# Shaping a nanobody against a Paenibacillus DUF4183 protein

The target is a DUF4183 domain-containing protein from Paenibacillus, possibly just one domain of it. Its binding site consists mainly of strands and neighbouring loops.

Target sequence: MLPTAARYFYMPETDLDLTESAAVAVSQFTNDEGDAVADFSTLGPNSFSNLYINGIIQPGNSYSVNPSELYFPPQSTTIYAGTPIVLETVQLTANVTV

Starting nanobody: QVQLVESGGGLVQAGGSLRLSCAASGSIFNIDSMGWYRQAPGKQRELVAAIYPGDYTTYADSVKGRFTISRDNAKNTVYLQMNSLKPGDTAVYYCNLTLKAGHRIDHYWGQGTQVTVSS

Structure prediction before any mutation:
Amino acid sequence: MLPTAARYFYMPETDLDLTESAAVAVSQFTNDEGDAVADFSTLGPNSFSNLYINGIIQPGNSYSVNPSELYFPPQSTTIYAGTPIVLETVQLTANVTV
Amino acid sequence: QVQLVESGGGLVQAGGSLRLSCAASGSIFNIDSMGWYRQAPGKQRELVAAIYPGDYTTYADSVKGRFTISRDNAKNTVYLQMNSLKPGDTAVYYCNLTLKAGHRIDHYWGQGTQVTVSS
Repeated sequence: MLPTAARYFYMPETDLDLTESAAVAVSQFTNDEGDAVADFSTLGPNSFSNLYINGIIQPGNSYSVNPSELYFPPQSTTIYAGTPIVLETVQLTANVTV
Repeated sequence: QVQLVESGGGLVQAGGSLRLSCAASGSIFNIDSMGWYRQAPGKQRELVAAIYPGDYTTYADSVKGRFTISRDNAKNTVYLQMNSLKPGDTAVYYCNLTLKAGHRIDHYWGQGTQVTVSS
């Protein structure tokens, strides 16, 4: 199995009030090189994600991710401006040899 | 292990309407999100619309008020109603599916359906 991993970094400039849900566009994130990203690129079959808010890993049912957005369903939480958000995506592929 | 079958594309005059469908089959577990993306020649693929648990929807600014995403969970099918079509909507439209169980995600693309809007 060969992992392909990417990390995406976002720091809200204003509070994210999650009581009515929120979606954060991929264009708000930068990669490990500090570059803007066009999509969350390591999403495919046999993938997983880890989301960290202020360094604290989030349960999987507290968010959704697709190639273009990070989505938070309604919950009684506010992510304050300046809080670092890190999304890691990992895709596993079979390494088949004869 | 999951197949996405898109239908409903074609040629239409400006101001017309089309309805795209995408049915998912195979090893379907917890559907997390479904969406439609498009890619015009020489351009990057862009999100057109997404639908999330609880039927929360998001739309690209360029299609708000004209396009409507919906889904039928019993059929594992997502739809895109496209009204008031413009030549700038000409693109290949791709269905996207995300399945989720805990931190595990499986993400799939359809093969695409061509939409051509003539002036």

Numbering runs sequentially along each chain, without an antibody scheme. The binder's CDR3 loop lies along target Ser47 to Ser49, while its CDR2 loop and framework meet the stretch around target Asn66 and Glu69. Every structure and binding outcome here comes from computational prediction, not measurement.

Each variant mutates the current lead, the best design so far.

## Variant 1

Q: What happens on changing tyrosine 56 to arginine in CDR2 and histidine 107 to aspartate in CDR3?

A: Predicted binding is stronger, and both mutations enter the current lead. Position 56 moves from target Tyr71 to Pro74. Asp107 keeps histidine's contacts with target Leu43, Gly44 and Pro67 and adds a backbone hydrogen bond to Gly44. Either mutation could supply the gain.

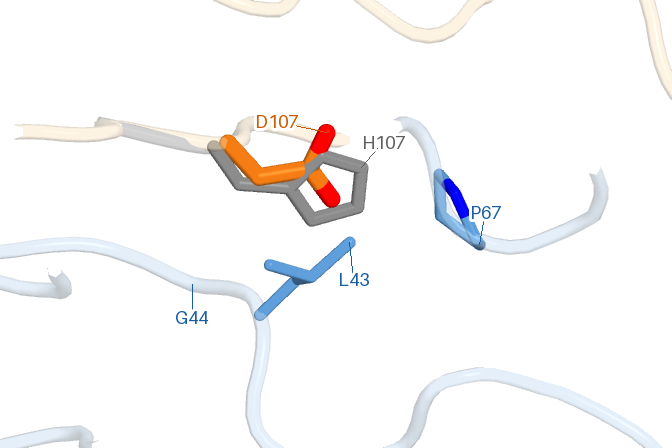
Histidine 107 to aspartate, with the old side chain gray, the new one orange, and target Leu43, Gly44 and Pro67 blue. These views use one predicted model apiece and draw its polar contacts as dashes; a bond that most other predictions lack is treated as absent in the text.

## Variant 2

Q: How do isoleucine 105 to leucine and aspartate 106 to glutamate fare in CDR3?

A: They make predicted binding far weaker. Ile105 touches target Leu43 and pairs with the Ser47 backbone, whereas leucine only grazes Ser47. Glu106 loses aspartate's hydrogen bond to the target Asn46 backbone. The binder shifts, also losing bonds to target Ser64 and Asn66, so side-chain shape may matter even when chemistry is conserved.

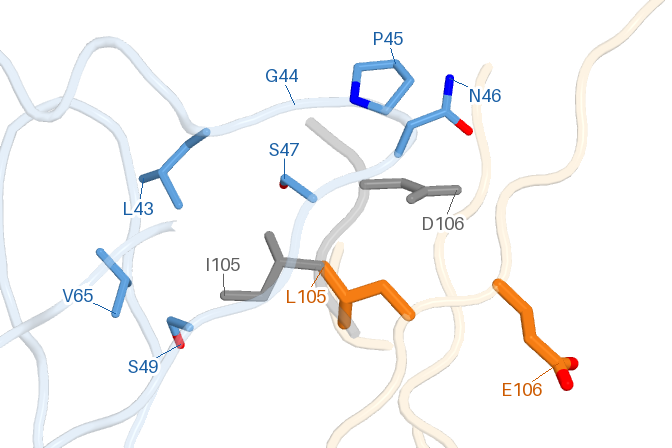
Isoleucine 105 to leucine and aspartate 106 to glutamate, beside target Leu43, Asn46 and Ser47.

## Variant 3

Q: What follows from arginine 56 to lysine with CDR3's lysine 100 to glycine?

A: Predicted binding weakens. Lys56 only brushes target Pro74, where arginine rests. Gly100 lacks the amine that suits backbone carbonyls, and lysine's hydrogen bonds to target Gly60 and Tyr63 disappear. New bonds from binder Gly102 to target Ser49 and Gly60 apparently fail to compensate.

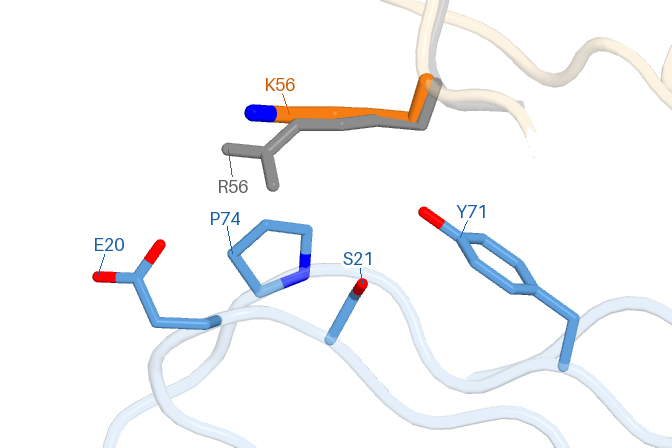
Arginine 56 to lysine, near target Glu20, Tyr71 and Pro74.

## Variant 4

Q: What about threonine 98 to isoleucine and aspartate 107 to leucine, both in CDR3?

A: The pair strengthens predicted binding and joins the current lead. Ile98 rests against target Asn66, which threonine scarcely reaches. Leu107 retains contact with target Leu43, Gly44 and Pro67 but gives up the Gly44 backbone bond. Added nonpolar surface plausibly helps at one or both positions.

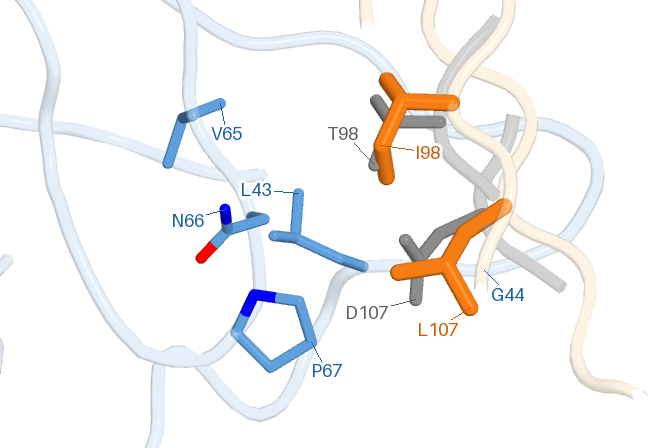
Threonine 98 to isoleucine and aspartate 107 to leucine, with target Leu43, Asn66 and Pro67.

## Variant 5

Q: How does the binder respond to threonine 58 to proline in CDR2 and aspartate 106 to proline?

A: Predicted binding is much weaker. In the current lead, Thr58 hydrogen-bonds to target Glu69, and Asp106 to the target Asn46 backbone. The variant cannot be placed reliably, so its contacts are unknown. Proline's rigid ring may distort either segment.

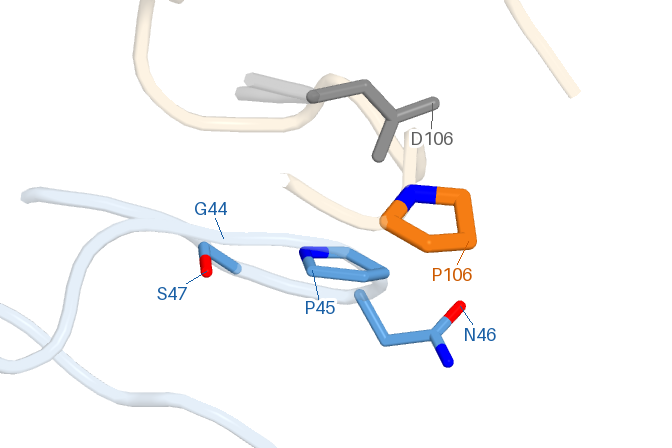
Aspartate 106 to proline, overlaid on the current lead's pose beside target Pro45, Asn46 and Ser47.

## Variant 6

Q: What do threonine 58 to tyrosine and CDR3's glycine 102 to histidine do?

A: They weaken predicted binding sharply. Tyr58 touches target Glu69 without threonine's hydrogen bond, and binder Tyr52 stops packing against that glutamate. Position 102 only skims target Gly60 either way. The lost bond is a plausible cause, though losing glycine's flexibility could also matter.

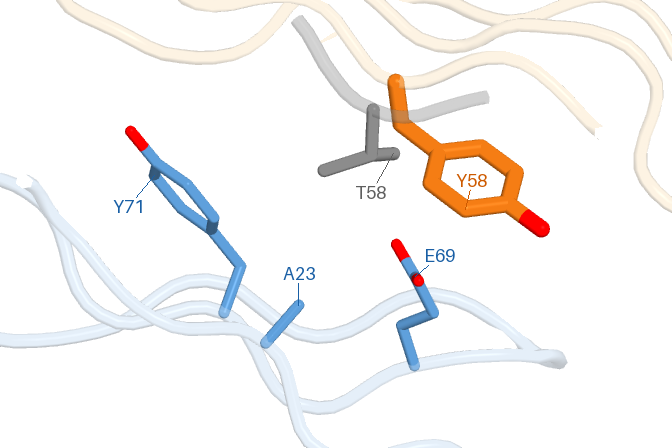
Threonine 58 to tyrosine, near target Ala23, Glu69 and Tyr71.

## Variant 7

Q: What comes of lysine 100 to glutamine and histidine 103 to arginine in CDR3?

A: The result is far weaker predicted binding. Neutral Gln100 loses lysine's bonds to the backbone of target Gly60 and Tyr63. Arg103 preserves histidine's contact with target Phe48 and backbone pairing with Ser49. This points toward position 100 without clearing the arginine.

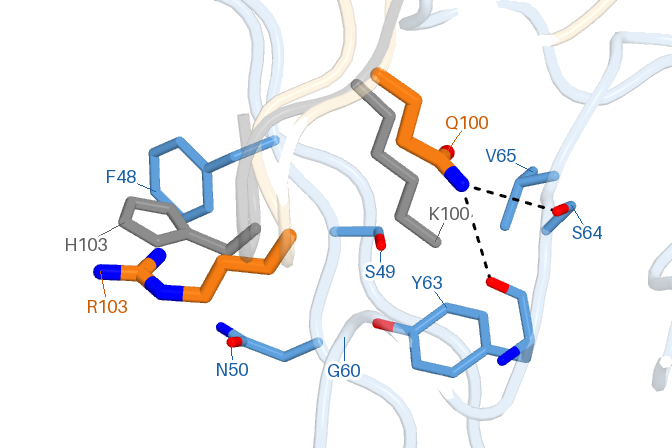
Lysine 100 to glutamine and histidine 103 to arginine, with target Phe48, Ser49, Gly60 and Tyr63.

## Variant 8

Q: How do isoleucine 98 to proline and isoleucine 105 to tyrosine perform?

A: Predicted binding becomes much weaker. The isoleucines lie against target Asn66 and Ser47 respectively, but no dependable arrangement emerges for their replacements. Backbone strain from proline or crowding from tyrosine remains conjecture.

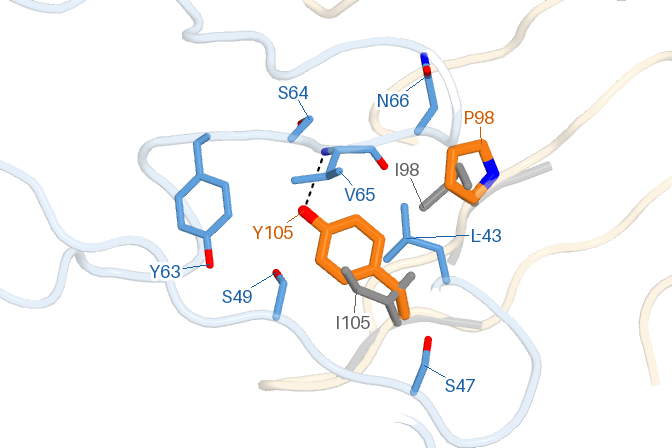
Isoleucine 98 to proline and isoleucine 105 to tyrosine, with target Leu43, Ser47 and Asn66.

## Variant 9

Q: What happens with threonine 58 to isoleucine and isoleucine 105 to serine?

A: Predicted binding is far weaker. Ile58 has no hydroxyl to offer target Glu69 and hardly contacts it. Ser105 keeps backbone pairing with target Ser47 but replaces isoleucine's packing there with further hydrogen bonding. Both the lost hydroxyl and the lost nonpolar bulk may contribute.

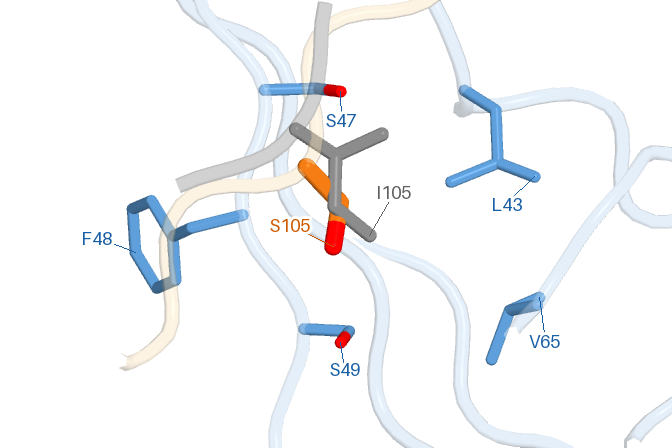
Isoleucine 105 to serine, beside target Leu43, Ser47 and Val65.

## Variant 10

Q: What is the effect of arginine 56 to lysine with histidine 103 to tyrosine?

A: Predicted binding is about the same, and the current lead stays. Lys56 keeps contact with target Pro74 but loses the salt bridge arginine now makes with target Glu20. Tyr103 meets target Phe48 and Ser49 as histidine does. Tolerance of Lys56 here suggests that Gly100 drives the loss in variant 3.

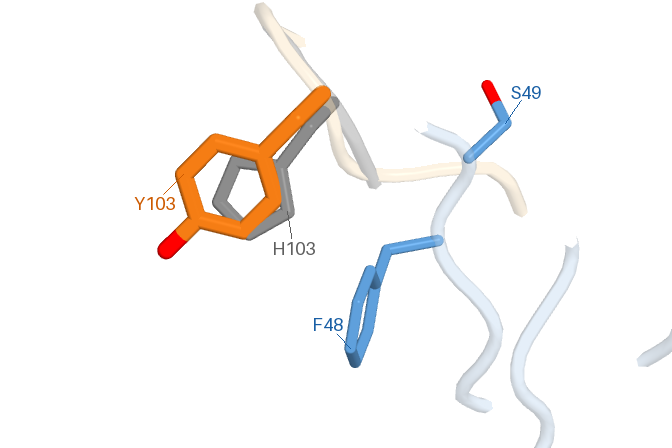
Histidine 103 to tyrosine, beside target Phe48 and Ser49.

## Variant 11

Q: Where do asparagine 96 to serine and leucine 107 to lysine, both in CDR3, take the design?

A: They give weaker predicted binding. Neither residue at 96 holds a lasting target contact. Lys107 keeps leucine's contacts and adds hydrogen bonds to the backbone of target Leu43 and Gly44. The contacts leave the decline unexplained, though partly burying a positive charge may be costly.

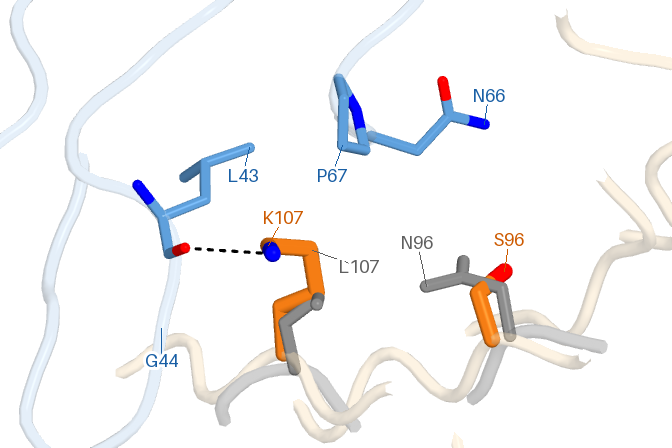
Asparagine 96 to serine and leucine 107 to lysine, with target Leu43, Gly44 and Pro67.

## Variant 12

Q: What results from lysine 100 to histidine and isoleucine 105 to tyrosine?

A: Predicted binding weakens greatly. His100 loses the bonds to the backbone of target Gly60 and Tyr63. Tyr105 stays paired with target Ser47 and spreads across Leu43, Phe48, Ser49 and Val65, while binder His103 loses contact with that phenylalanine. Broader contact apparently cannot replace the lysine and may itself crowd the loop.

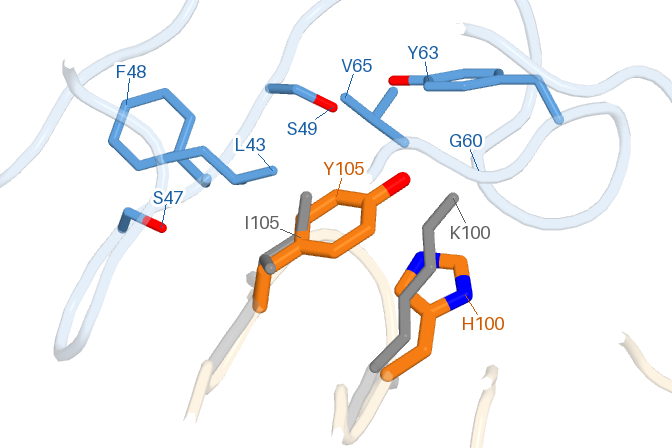
Lysine 100 to histidine and isoleucine 105 to tyrosine, with target Leu43, Phe48, Gly60 and Tyr63.

## Variant 13

Q: How do proline 53 to lysine in CDR2 and histidine 103 to serine fare?

A: Predicted binding is stronger, and both mutations pass into the current lead. Pro53 grazes target Ser64, whereas Lys53 has no persistent partner. Ser103 gives up contact with target Phe48 but keeps backbone pairing with Ser49. No new contact explains the gain.

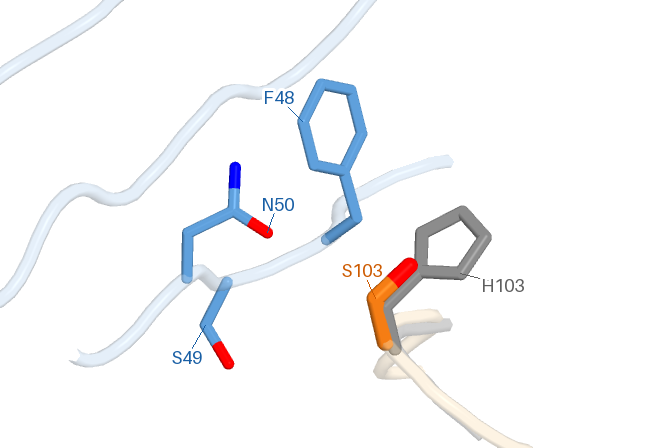
Histidine 103 to serine, beside target Phe48, Ser49 and Asn50.

## Variant 14

Q: What about CDR2's tyrosine 52 to phenylalanine with serine 103 to arginine?

A: This pair leaves predicted binding far weaker. Lacking the hydroxyl, Phe52 loses hydrogen bonds to target Asn66 and Glu69, and its packing against Ser64 and Tyr71 also goes. Binder Tyr37 and Thr58 lose their bonds to target Asn66 and Glu69 too, suggesting an interdependent network. Arg103 adds contact with target Phe48 and a bond to Asn50 without rescuing the variant.

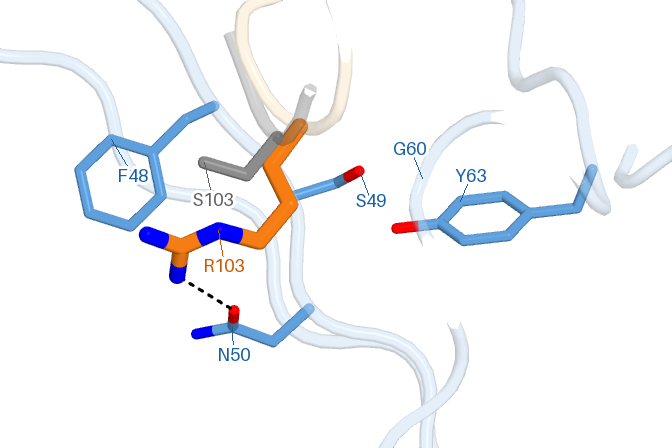
Serine 103 to arginine, beside target Phe48, Ser49 and Asn50.

## Variant 15

Q: What do serine 103 to threonine and arginine 104 to threonine do in CDR3?

A: Predicted binding is essentially unchanged, so neither is kept. Thr103 maintains backbone pairing with target Ser49, and position 104 still only skims target Ser47 and Phe48. These side chains appear to contribute little directly.

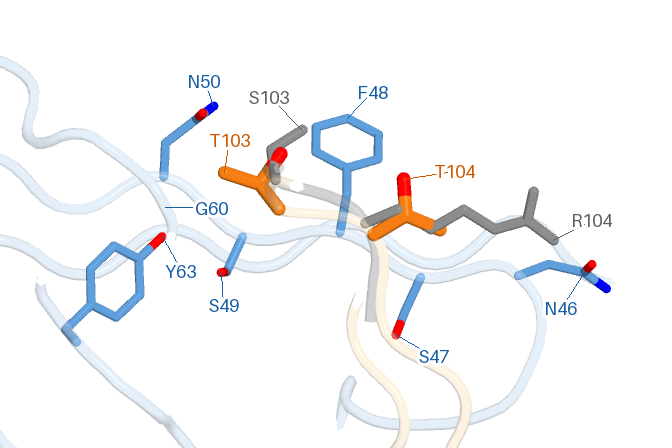
Serine 103 to threonine and arginine 104 to threonine, along target Ser47, Phe48 and Ser49.

## Variant 16

Q: What follows from tyrosine 52 to leucine and arginine 104 to histidine?

A: Predicted binding is much weaker. Leu52 keeps only the contact with target Tyr71, and binder Leu47 and Thr58 lose their hold on target Glu69. His104 gains contact with target Asn46 and a bond to the Ser47 backbone, but disruption around Glu69 probably outweighs these.

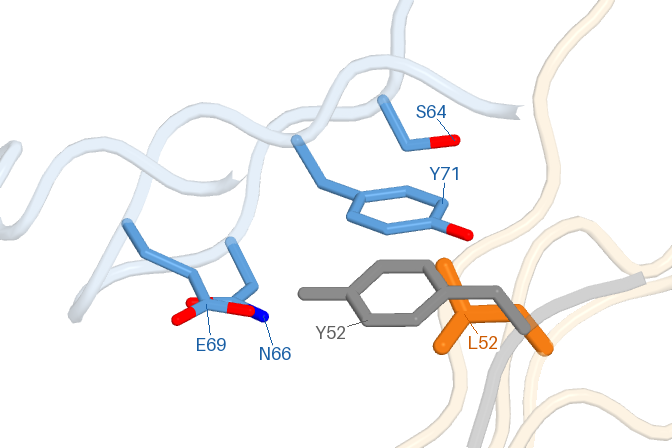
Tyrosine 52 to leucine, among target Ser64, Asn66, Glu69 and Tyr71.

## The resulting design

Variant 13 is the best overall, with a confidently modelled interface and far stronger predicted binding than the start. It carries proline 53 to lysine, tyrosine 56 to arginine, threonine 98 to isoleucine, histidine 103 to serine and histidine 107 to leucine.

Final sequence: QVQLVESGGGLVQAGGSLRLSCAASGSIFNIDSMGWYRQAPGKQRELVAAIYKGDRTTYADSVKGRFTISRDNAKNTVYLQMNSLKPGDTAVYYCNLILKAGSRIDLYWGQGTQVTVSS

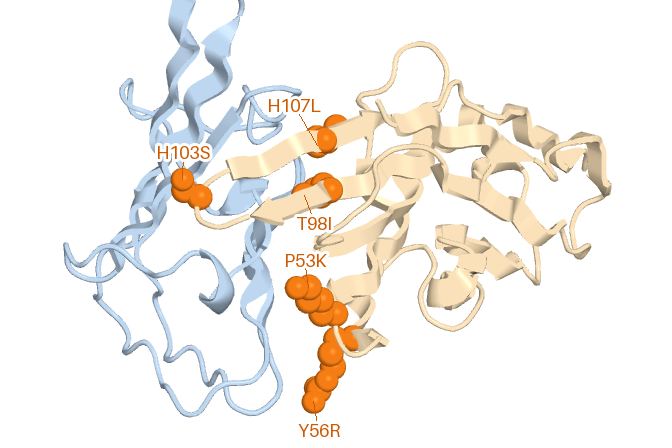
The final complex, with the target pale blue, the binder pale orange and the mutated side chains as orange spheres.

## What this target wants

Because mutations come in pairs, single-position preferences are inferences. The predictions favor hydroxyl-bearing Tyr52 and Thr58 facing target Glu69, with binder Tyr52 and Tyr37 also bonding to target Asn66. They favor Lys100 reaching the backbone of target Gly60 and Tyr63, and Asp106 meeting that of target Asn46.

Around these polar anchors, they favor aliphatic side chains: Ile98 against target Asn66, Ile105 by target Leu43 and Ser47, and Leu107 against target Leu43 and Pro67. Position 103 pairs with target Ser49 through its backbone, so serine or threonine suffices. Arg56 complements target Glu20, though lysine appears tolerated.

The predictions argue against removing the hydroxyl at binder position 52, replacing Thr58, Lys100 or Ile105, or putting proline at 58, 98 or 106. Extra contacts elsewhere do not make up for losing the polar anchors in these models.